# Designing a nanobody against a DUF1330 protein

Target, a DUF1330 domain-containing protein from the Terrabacteria group: MALAIVTWDLPPQEKMEAYNEQARTEWIPAVVRQPGVKEFRGLRNAFHASPHVMSITEYDSLASALKFIETEDFARVMEGLRAAGCTNITVQLWDVSPVIPEPIRPGG

Starting nanobody: QVQLQESGGGLVQAGGSLRLSCTTSGLTSNIPEVSWFRQAPGEEREFVGAISLKDGSTDYADSVKGRFTISRDNAKNTFYLQMNSLKTEDTAVYYCAALYISTSESEPSYFYWGQGTQVTVSS

Predicted structure:
Amino acid sequence: MALAIVTWDLPPQEKMEAYNEQARTEWIPAVVRQPGVKEFRGLRNAFHASPHVMSITEYDSLASALKFIETEDFARVMEGLRAAGCTNITVQLWDVSPVIPEPIRPGG
Amino acid sequence: QVQLQESGGGLVQAGGSLRLSCTTSGLTSNIPEVSWFRQAPGEEREFVGAISLKDGSTDYADSVKGRFTISRDNAKNTFYLQMNSLKTEDTAVYYCAALYISTSESEPSYFYWGQGTQVTVSS
Repeated sequence: MALAIVTWDLPPQEKMEAYNEQARTEWIPAVVRQPGVKEFRGLRNAFHASPHVMSITEYDSLASALKFIETEDFARVMEGLRAAGCTNITVQLWDVSPVIPEPIRPGG
Repeated sequence: QVQLQESGGGLVQAGGSLRLSCTTSGLTSNIPEVSWFRQAPGEEREFVGAISLKDGSTDYADSVKGRFTISRDNAKNTFYLQMNSLKTEDTAVYYCAALYISTSESEPSYFYWGQGTQVTVSS
């Protein structure tokens, strides 16, 4: 398991309709169709501060995550965010902790 | 409720052609594309190509570009994958899929999958 975490600030309000349309029709499909993607989720900053948005993609392996971030599809999504007016775009890739190799679930 | 069913798989000689069909029902405006995936034994499911339900544009994995073509017949609610110049590495179970993207925070987004159809390319 590995996680790709992308954060950014939303575009100005006048660009929000086009941004939402591109996310639904271009960006989200491009991510979730990639080999090894197990789950994709979006989050908003509860304090309404920068970063405004966090997306989290769970991969079956670090190798799968590395393959995707090196693709033209990934580059196109990153440029799409910038062209739509998003700012402060960051990408992080996280591997499993050697201390906690499996998730801990208090209820089971 | 979205349903998809693939057909048209079979055994074909390398260099040959096959056309797969995906019959759909229940597609809604929250589904931006229909796509094809494939899975060979012991491998992860991989993207083959997609067609946008918005404007009909297509996108393909590098491994199939120029050989595979996706098309749509709106009258029959059917999508096709035309596979030409088939290679032994194209052998897999082929799936069609529809991605439902909710516009509501209380409603989940997820893939609908067909059952798959086997394509076997012999040398």

The site is a mostly helical surface of the target, where Ile28, Pro29 and Val32 form a hydrophobic patch flanked by Arg24, Thr25 and Arg33. The binder initially covers this patch with CDR3 residues Leu99, Ile101 and Phe111. Nanobody numbering is sequential along the chain.

All structures and binding effects here are computed, not measured. Each trial modifies the best design so far, and every swap is in the binder.

## Trial 1

Problem: Hypothetically, would P32L with F111Y make binding worse or better?

Solution: Worse, by prediction, so both are dropped. The binder's Pro32 in CDR1 rests on target Thr25, and Phe111 on target Val32. The variant has no reliable pose, and neither swap can be blamed individually.

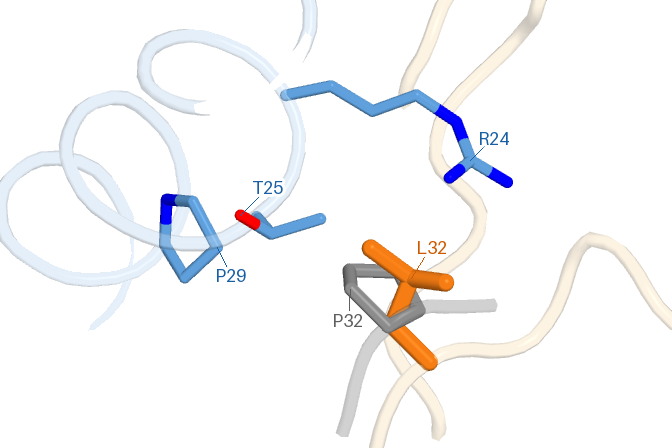
P32L near target Arg24, Thr25 and Pro29, with the old side chain gray, the new one orange and target residues blue. Here and below, any dashes link polar atoms that lie close in one sampled model; the text goes by what most predictions agree on, which may be fewer bonds.

## Trial 2

Problem: Is I101Y a neutral change for binding?

Solution: No, it is predicted to be detrimental and is discarded. Ile101 nestles against target Arg24, Ile28 and Pro29, whereas the tyrosine variant cannot be placed confidently. The ring may be too bulky here.

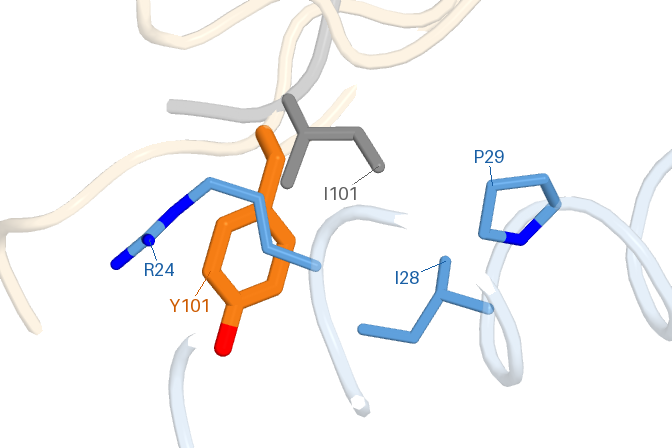
I101Y near target Arg24, Ile28 and Pro29.

## Trial 3

Problem: After F111H, how well is the nanobody expected to bind?

Solution: Probably less well, so Phe111 stays. Its contact with target Val32 gives way to an uncertain pose. Histidine's smaller, more polar ring plausibly makes a poorer partner for valine.

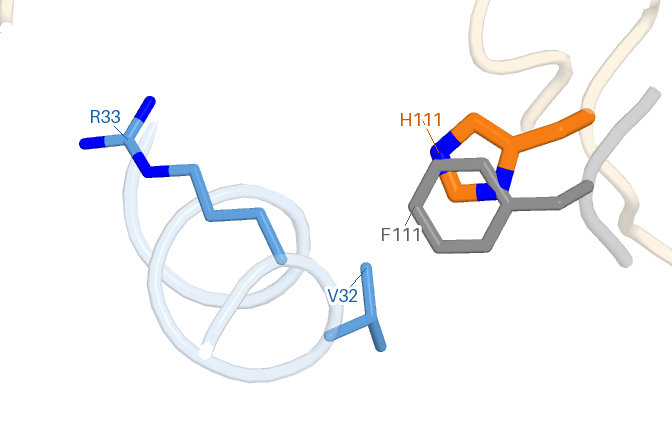
F111H near target Val32 and Arg33.

## Trial 4

Problem: Does the I101L and F111Y variant bind more tightly than the best design so far?

Solution: Yes, it is predicted to, and both swaps are kept. Leu101 holds target Arg24 and Ile28 but gives up Pro29, while Tyr111 preserves the aromatic contact with Val32. Leucine branches farther from the backbone than isoleucine and may fit more comfortably, though the pair shares the credit.

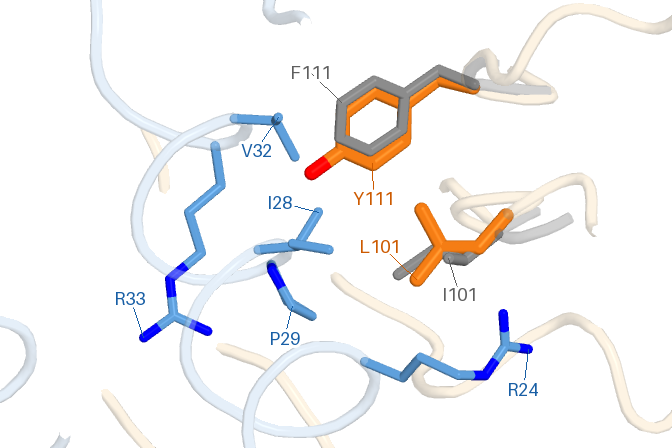
I101L and F111Y near target Arg24, Ile28, Pro29, Val32 and Arg33.

## Trial 5

Problem: Does Y100R with L101I strengthen the hold on the target?

Solution: No, modelled binding gets far weaker, and both are rejected. Tyr100 in CDR3 has no stable target contact, while Leu101 meets target Arg24 and Ile28. No dependable pose remains. Restoring isoleucine may hurt, as may adding positive charge near an arginine-rich site.

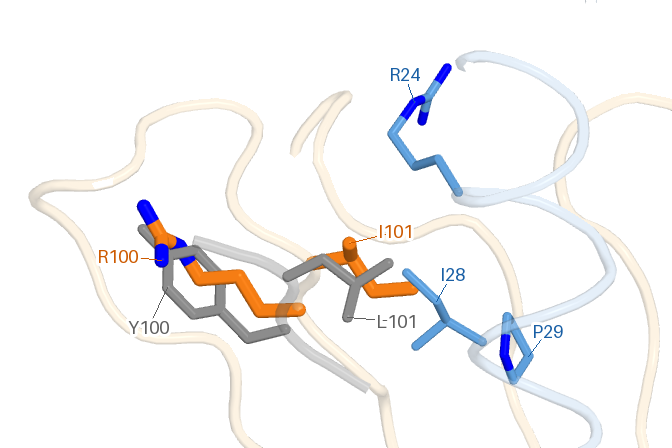
Y100R and L101I near target Arg24, Ile28 and Pro29.

## Trial 6

Problem: Would L101V with S102Y make binding worse or better?

Solution: Far worse in the prediction, so neither stays. Leu101 leans on target Arg24 and Ile28, and Ser102 grazes Arg24, but the variant's placement is unresolved. Valine may be too short, or tyrosine may crowd the loop.

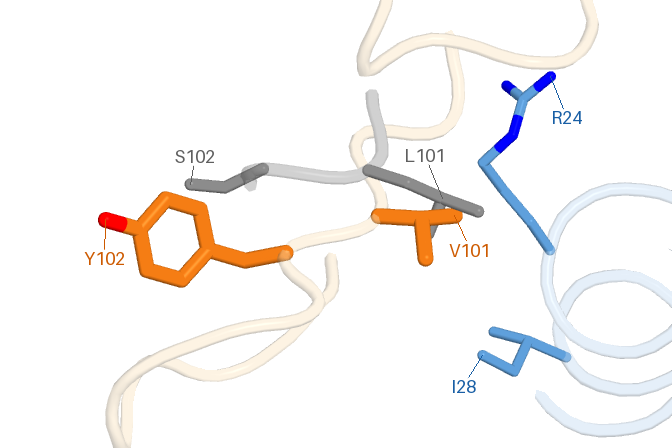
L101V and S102Y near target Arg24 and Ile28.

## Trial 7

Problem: Is S104T with P108K neutral for binding?

Solution: No, the pair is computed to be beneficial and is carried forward. Neither CDR3 position touches the target steadily, before or after. Elsewhere, binder Pro32 gains contact with target Pro29, and CDR2's Lys54 with target Thr25. A change in loop shape may let the nanobody settle differently.

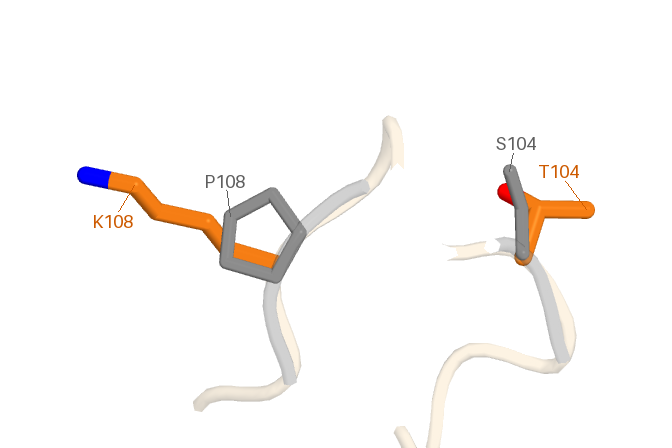
S104T and P108K, with no target residue close enough to draw.

## Trial 8

Problem: After L99F and L101P, how well is the nanobody expected to bind?

Solution: Probably far less well, so both leucines stay. Leu99 covers target Pro29 and Val32, while Leu101 contacts Arg24 and Ile28 and now hydrogen-bonds to Arg24 through its backbone. The variant yields no trustworthy pose. Proline could distort that backbone, although phenylalanine's bulk may also contribute.

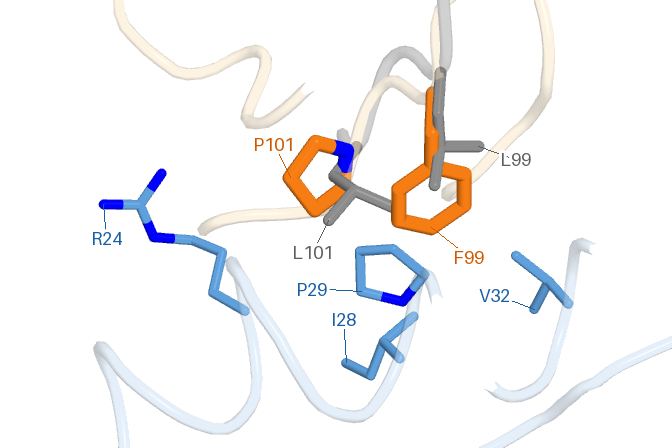
L99F and L101P near target Arg24, Ile28, Pro29 and Val32.

## Trial 9

Problem: Does the Y110Q variant bind more tightly than the best design so far?

Solution: Yes, predicted binding is tighter, and Gln110 is adopted. Neither tyrosine nor glutamine at this CDR3 position makes a lasting target contact, so the contacts do not explain the gain.

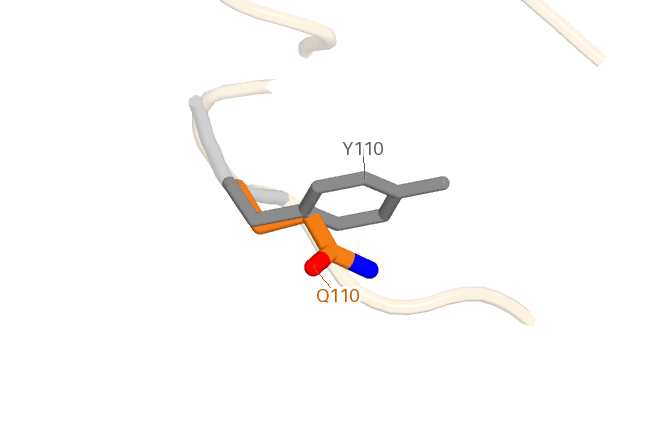
Y110Q, with no target residue close enough to draw.

## Trial 10

Problem: Does L101E strengthen the hold on the target?

Solution: No, computed binding weakens, and Leu101 stays. Glutamate still lies against target Arg24 but forms no salt bridge, and both the Ile28 contact and the backbone hydrogen bond disappear. Despite the nearby arginine, this position appears to prefer a hydrophobic side chain.

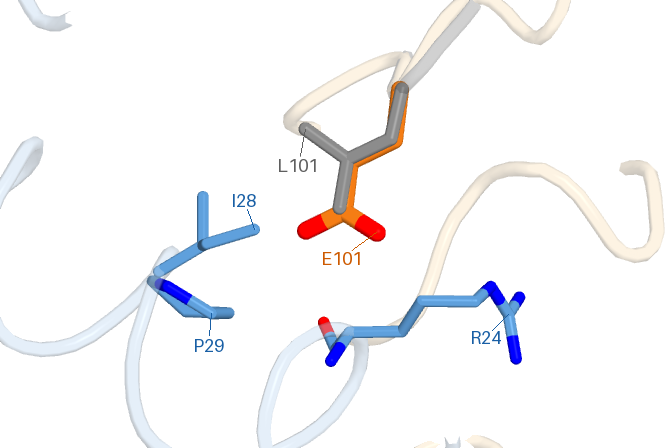
L101E near target Arg24, Ile28 and Pro29.

## Trial 11

Problem: Would P32I with E33D make binding worse or better?

Solution: Better, according to the prediction, and both CDR1 swaps are kept. Ile32 meets target Arg24 and Thr25, as proline does by this stage. The shorter Asp33 only brushes target Pro29, which Glu33 presses against. No contact is added, so the source of the gain is unclear.

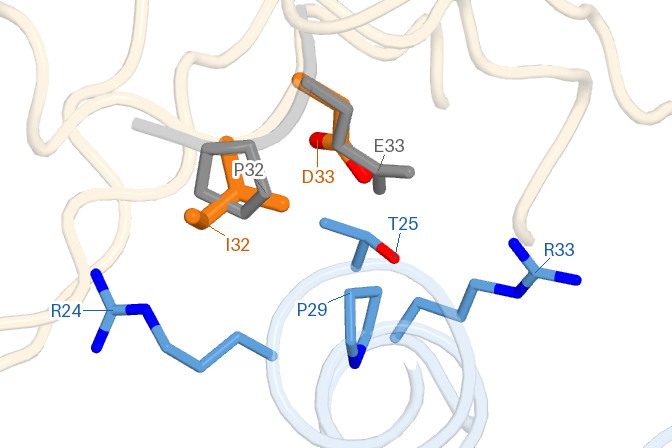
P32I and E33D near target Arg24, Thr25, Pro29 and Arg33.

## Trial 12

Problem: Is D33N neutral for binding?

Solution: No, it is predicted to be detrimental, so Asp33 remains. Both side chains just skim target Pro29 and are similar in size, which points to charge. An acid here may complement the target's arginines: the original Glu33 forms a salt bridge with target Arg33 in the starting design.

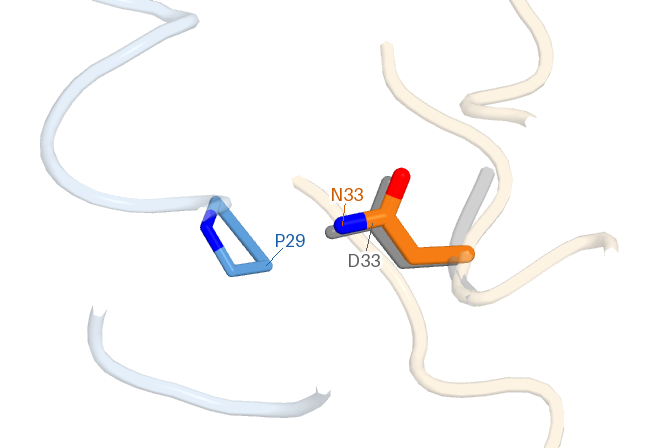
D33N near target Pro29.

## Trial 13

Problem: After V34I and Y111F, how well is the nanobody expected to bind?

Solution: Probably about as well as before, and the pair is not adopted. CDR1 position 34 makes no steady target contact with either side chain. Phe111 lies against target Val32 and Arg33 just as Tyr111 does, suggesting that the ring matters more than the hydroxyl.

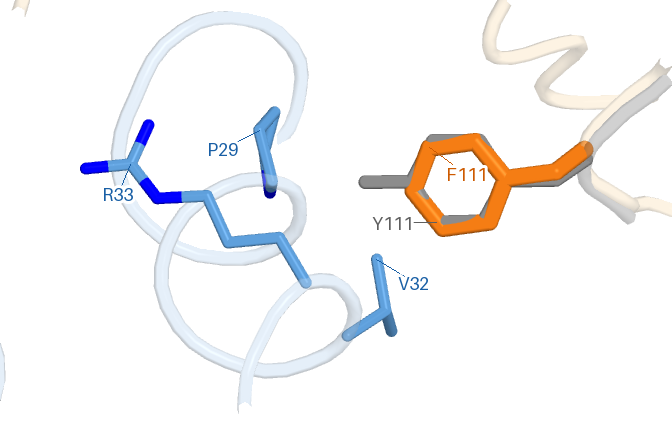
Y111F near target Pro29, Val32 and Arg33.

## Trial 14

Problem: Does the L99W and Y111L variant bind more tightly than the best design so far?

Solution: No, predicted binding is far weaker, and both are discarded. Leu99 and Tyr111 share target Val32, reaching Pro29 and Arg33 respectively. The variant has no convincing pose. Tryptophan may overfill one spot, or leucine may fail to replace the ring at the other.

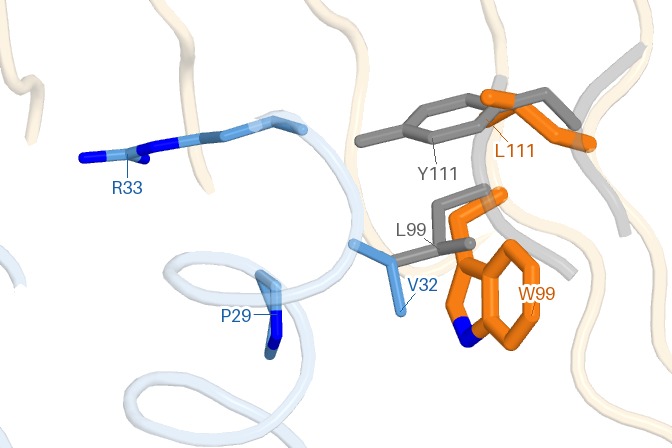
L99W and Y111L laid onto the earlier design's pose, near target Pro29, Val32 and Arg33.

## Trial 15

Problem: Does I32P with Y111D strengthen the hold on the target?

Solution: No, modelled binding gets far weaker, so neither stays. Ile32 contacts target Arg24 and Thr25, and Tyr111 contacts Val32 and Arg33, but the variant's pose is uncertain. Earlier designs accommodate Pro32, making a charged aspartate against Val32 the likelier cause, though it is not tested alone.

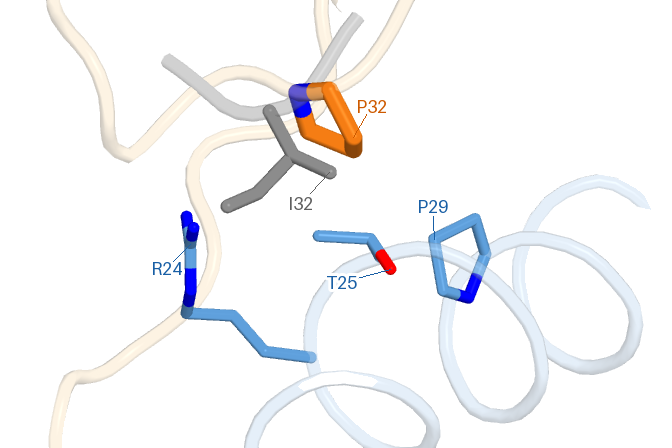
I32P near target Arg24, Thr25 and Pro29.

## Trial 16

Problem: Would V34I alone make binding worse or better?

Solution: Neither, by prediction, so Val34 stays. Neither side chain consistently touches the target. Read alongside trial 13, this suggests that Y111F is also roughly neutral.

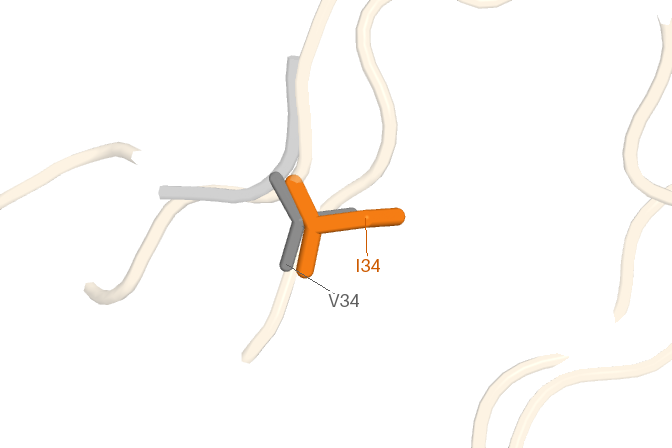
V34I, with no target residue close enough to draw.

## Trial 17

Problem: Is L99F with S102A neutral for binding?

Solution: No, the pair is computed to be detrimental and is dropped. Phe99 keeps target Pro29 and Val32 and adds Ile28. However, Ala102 loses serine's light touch on Arg24, and Leu101 loses its backbone hydrogen bond to that residue. Either swap might shift the loop enough to outweigh the extra packing.

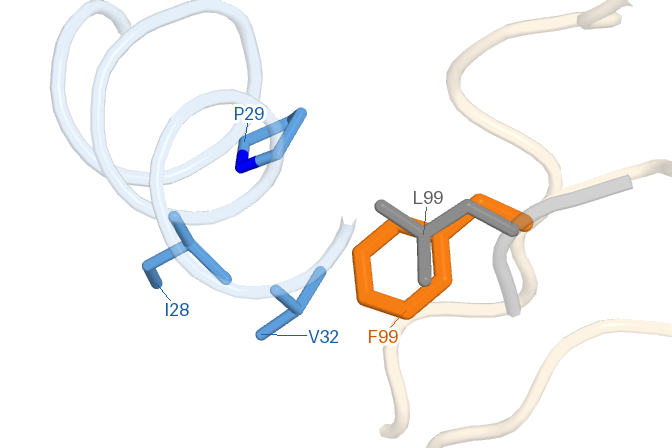
L99F near target Ile28, Pro29 and Val32.

## What the target wants

The best design overall comes from trial 11 and carries P32I, E33D, I101L, S104T, P108K, Y110Q and F111Y. Its modelled interface is confident, and it is predicted to bind far better than the start.

Final nanobody: QVQLQESGGGLVQAGGSLRLSCTTSGLTSNIIDVSWFRQAPGEEREFVGAISLKDGSTDYADSVKGRFTISRDNAKNTFYLQMNSLKTEDTAVYYCAALYLSTTESEKSQYYWGQGTQVTVSS

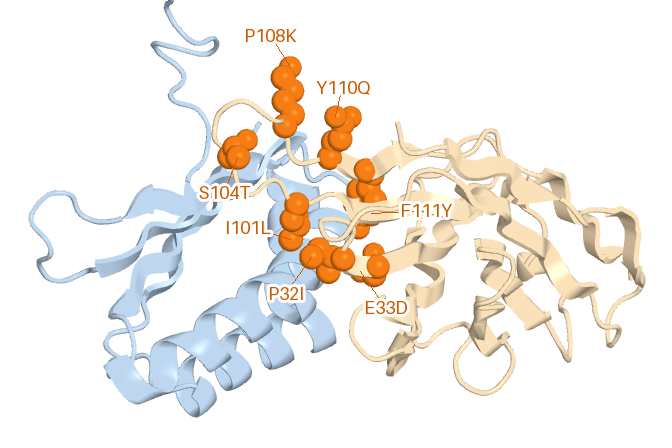
The final complex, with the target pale blue, the binder pale orange and side chains that differ from the start as orange spheres.

The predictions favor a hydrophobic CDR3 surface: Leu99 on target Pro29 and Val32, Leu101 on Arg24 and Ile28 with its backbone hydrogen bond intact, and tyrosine or phenylalanine at 111 against Val32 and Arg33. In CDR1, they favor Ile32 on target Arg24 and Thr25, together with an acid at binder position 33. Away from the contacts, they favor Gln110 and the Thr104 and Lys108 pair.

Several unvaried residues complete the modelled interface. Framework Phe37 and Phe47 lie against target Arg33, while CDR2 supplies salt bridges from Lys54 to target Glu21 and from Asp59 to target Arg33 and Arg76. Binder Glu44, Asp59 and Asp62 also sit near like charges, target Asp60, Asp73 and Glu72 respectively, with untested consequences.

The predictions argue against tyrosine or glutamate at binder position 101, histidine at 111 and asparagine at 33. On the weaker evidence of paired swaps, they also discourage large rings at 99, valine or proline at 101, and leucine or aspartate at 111.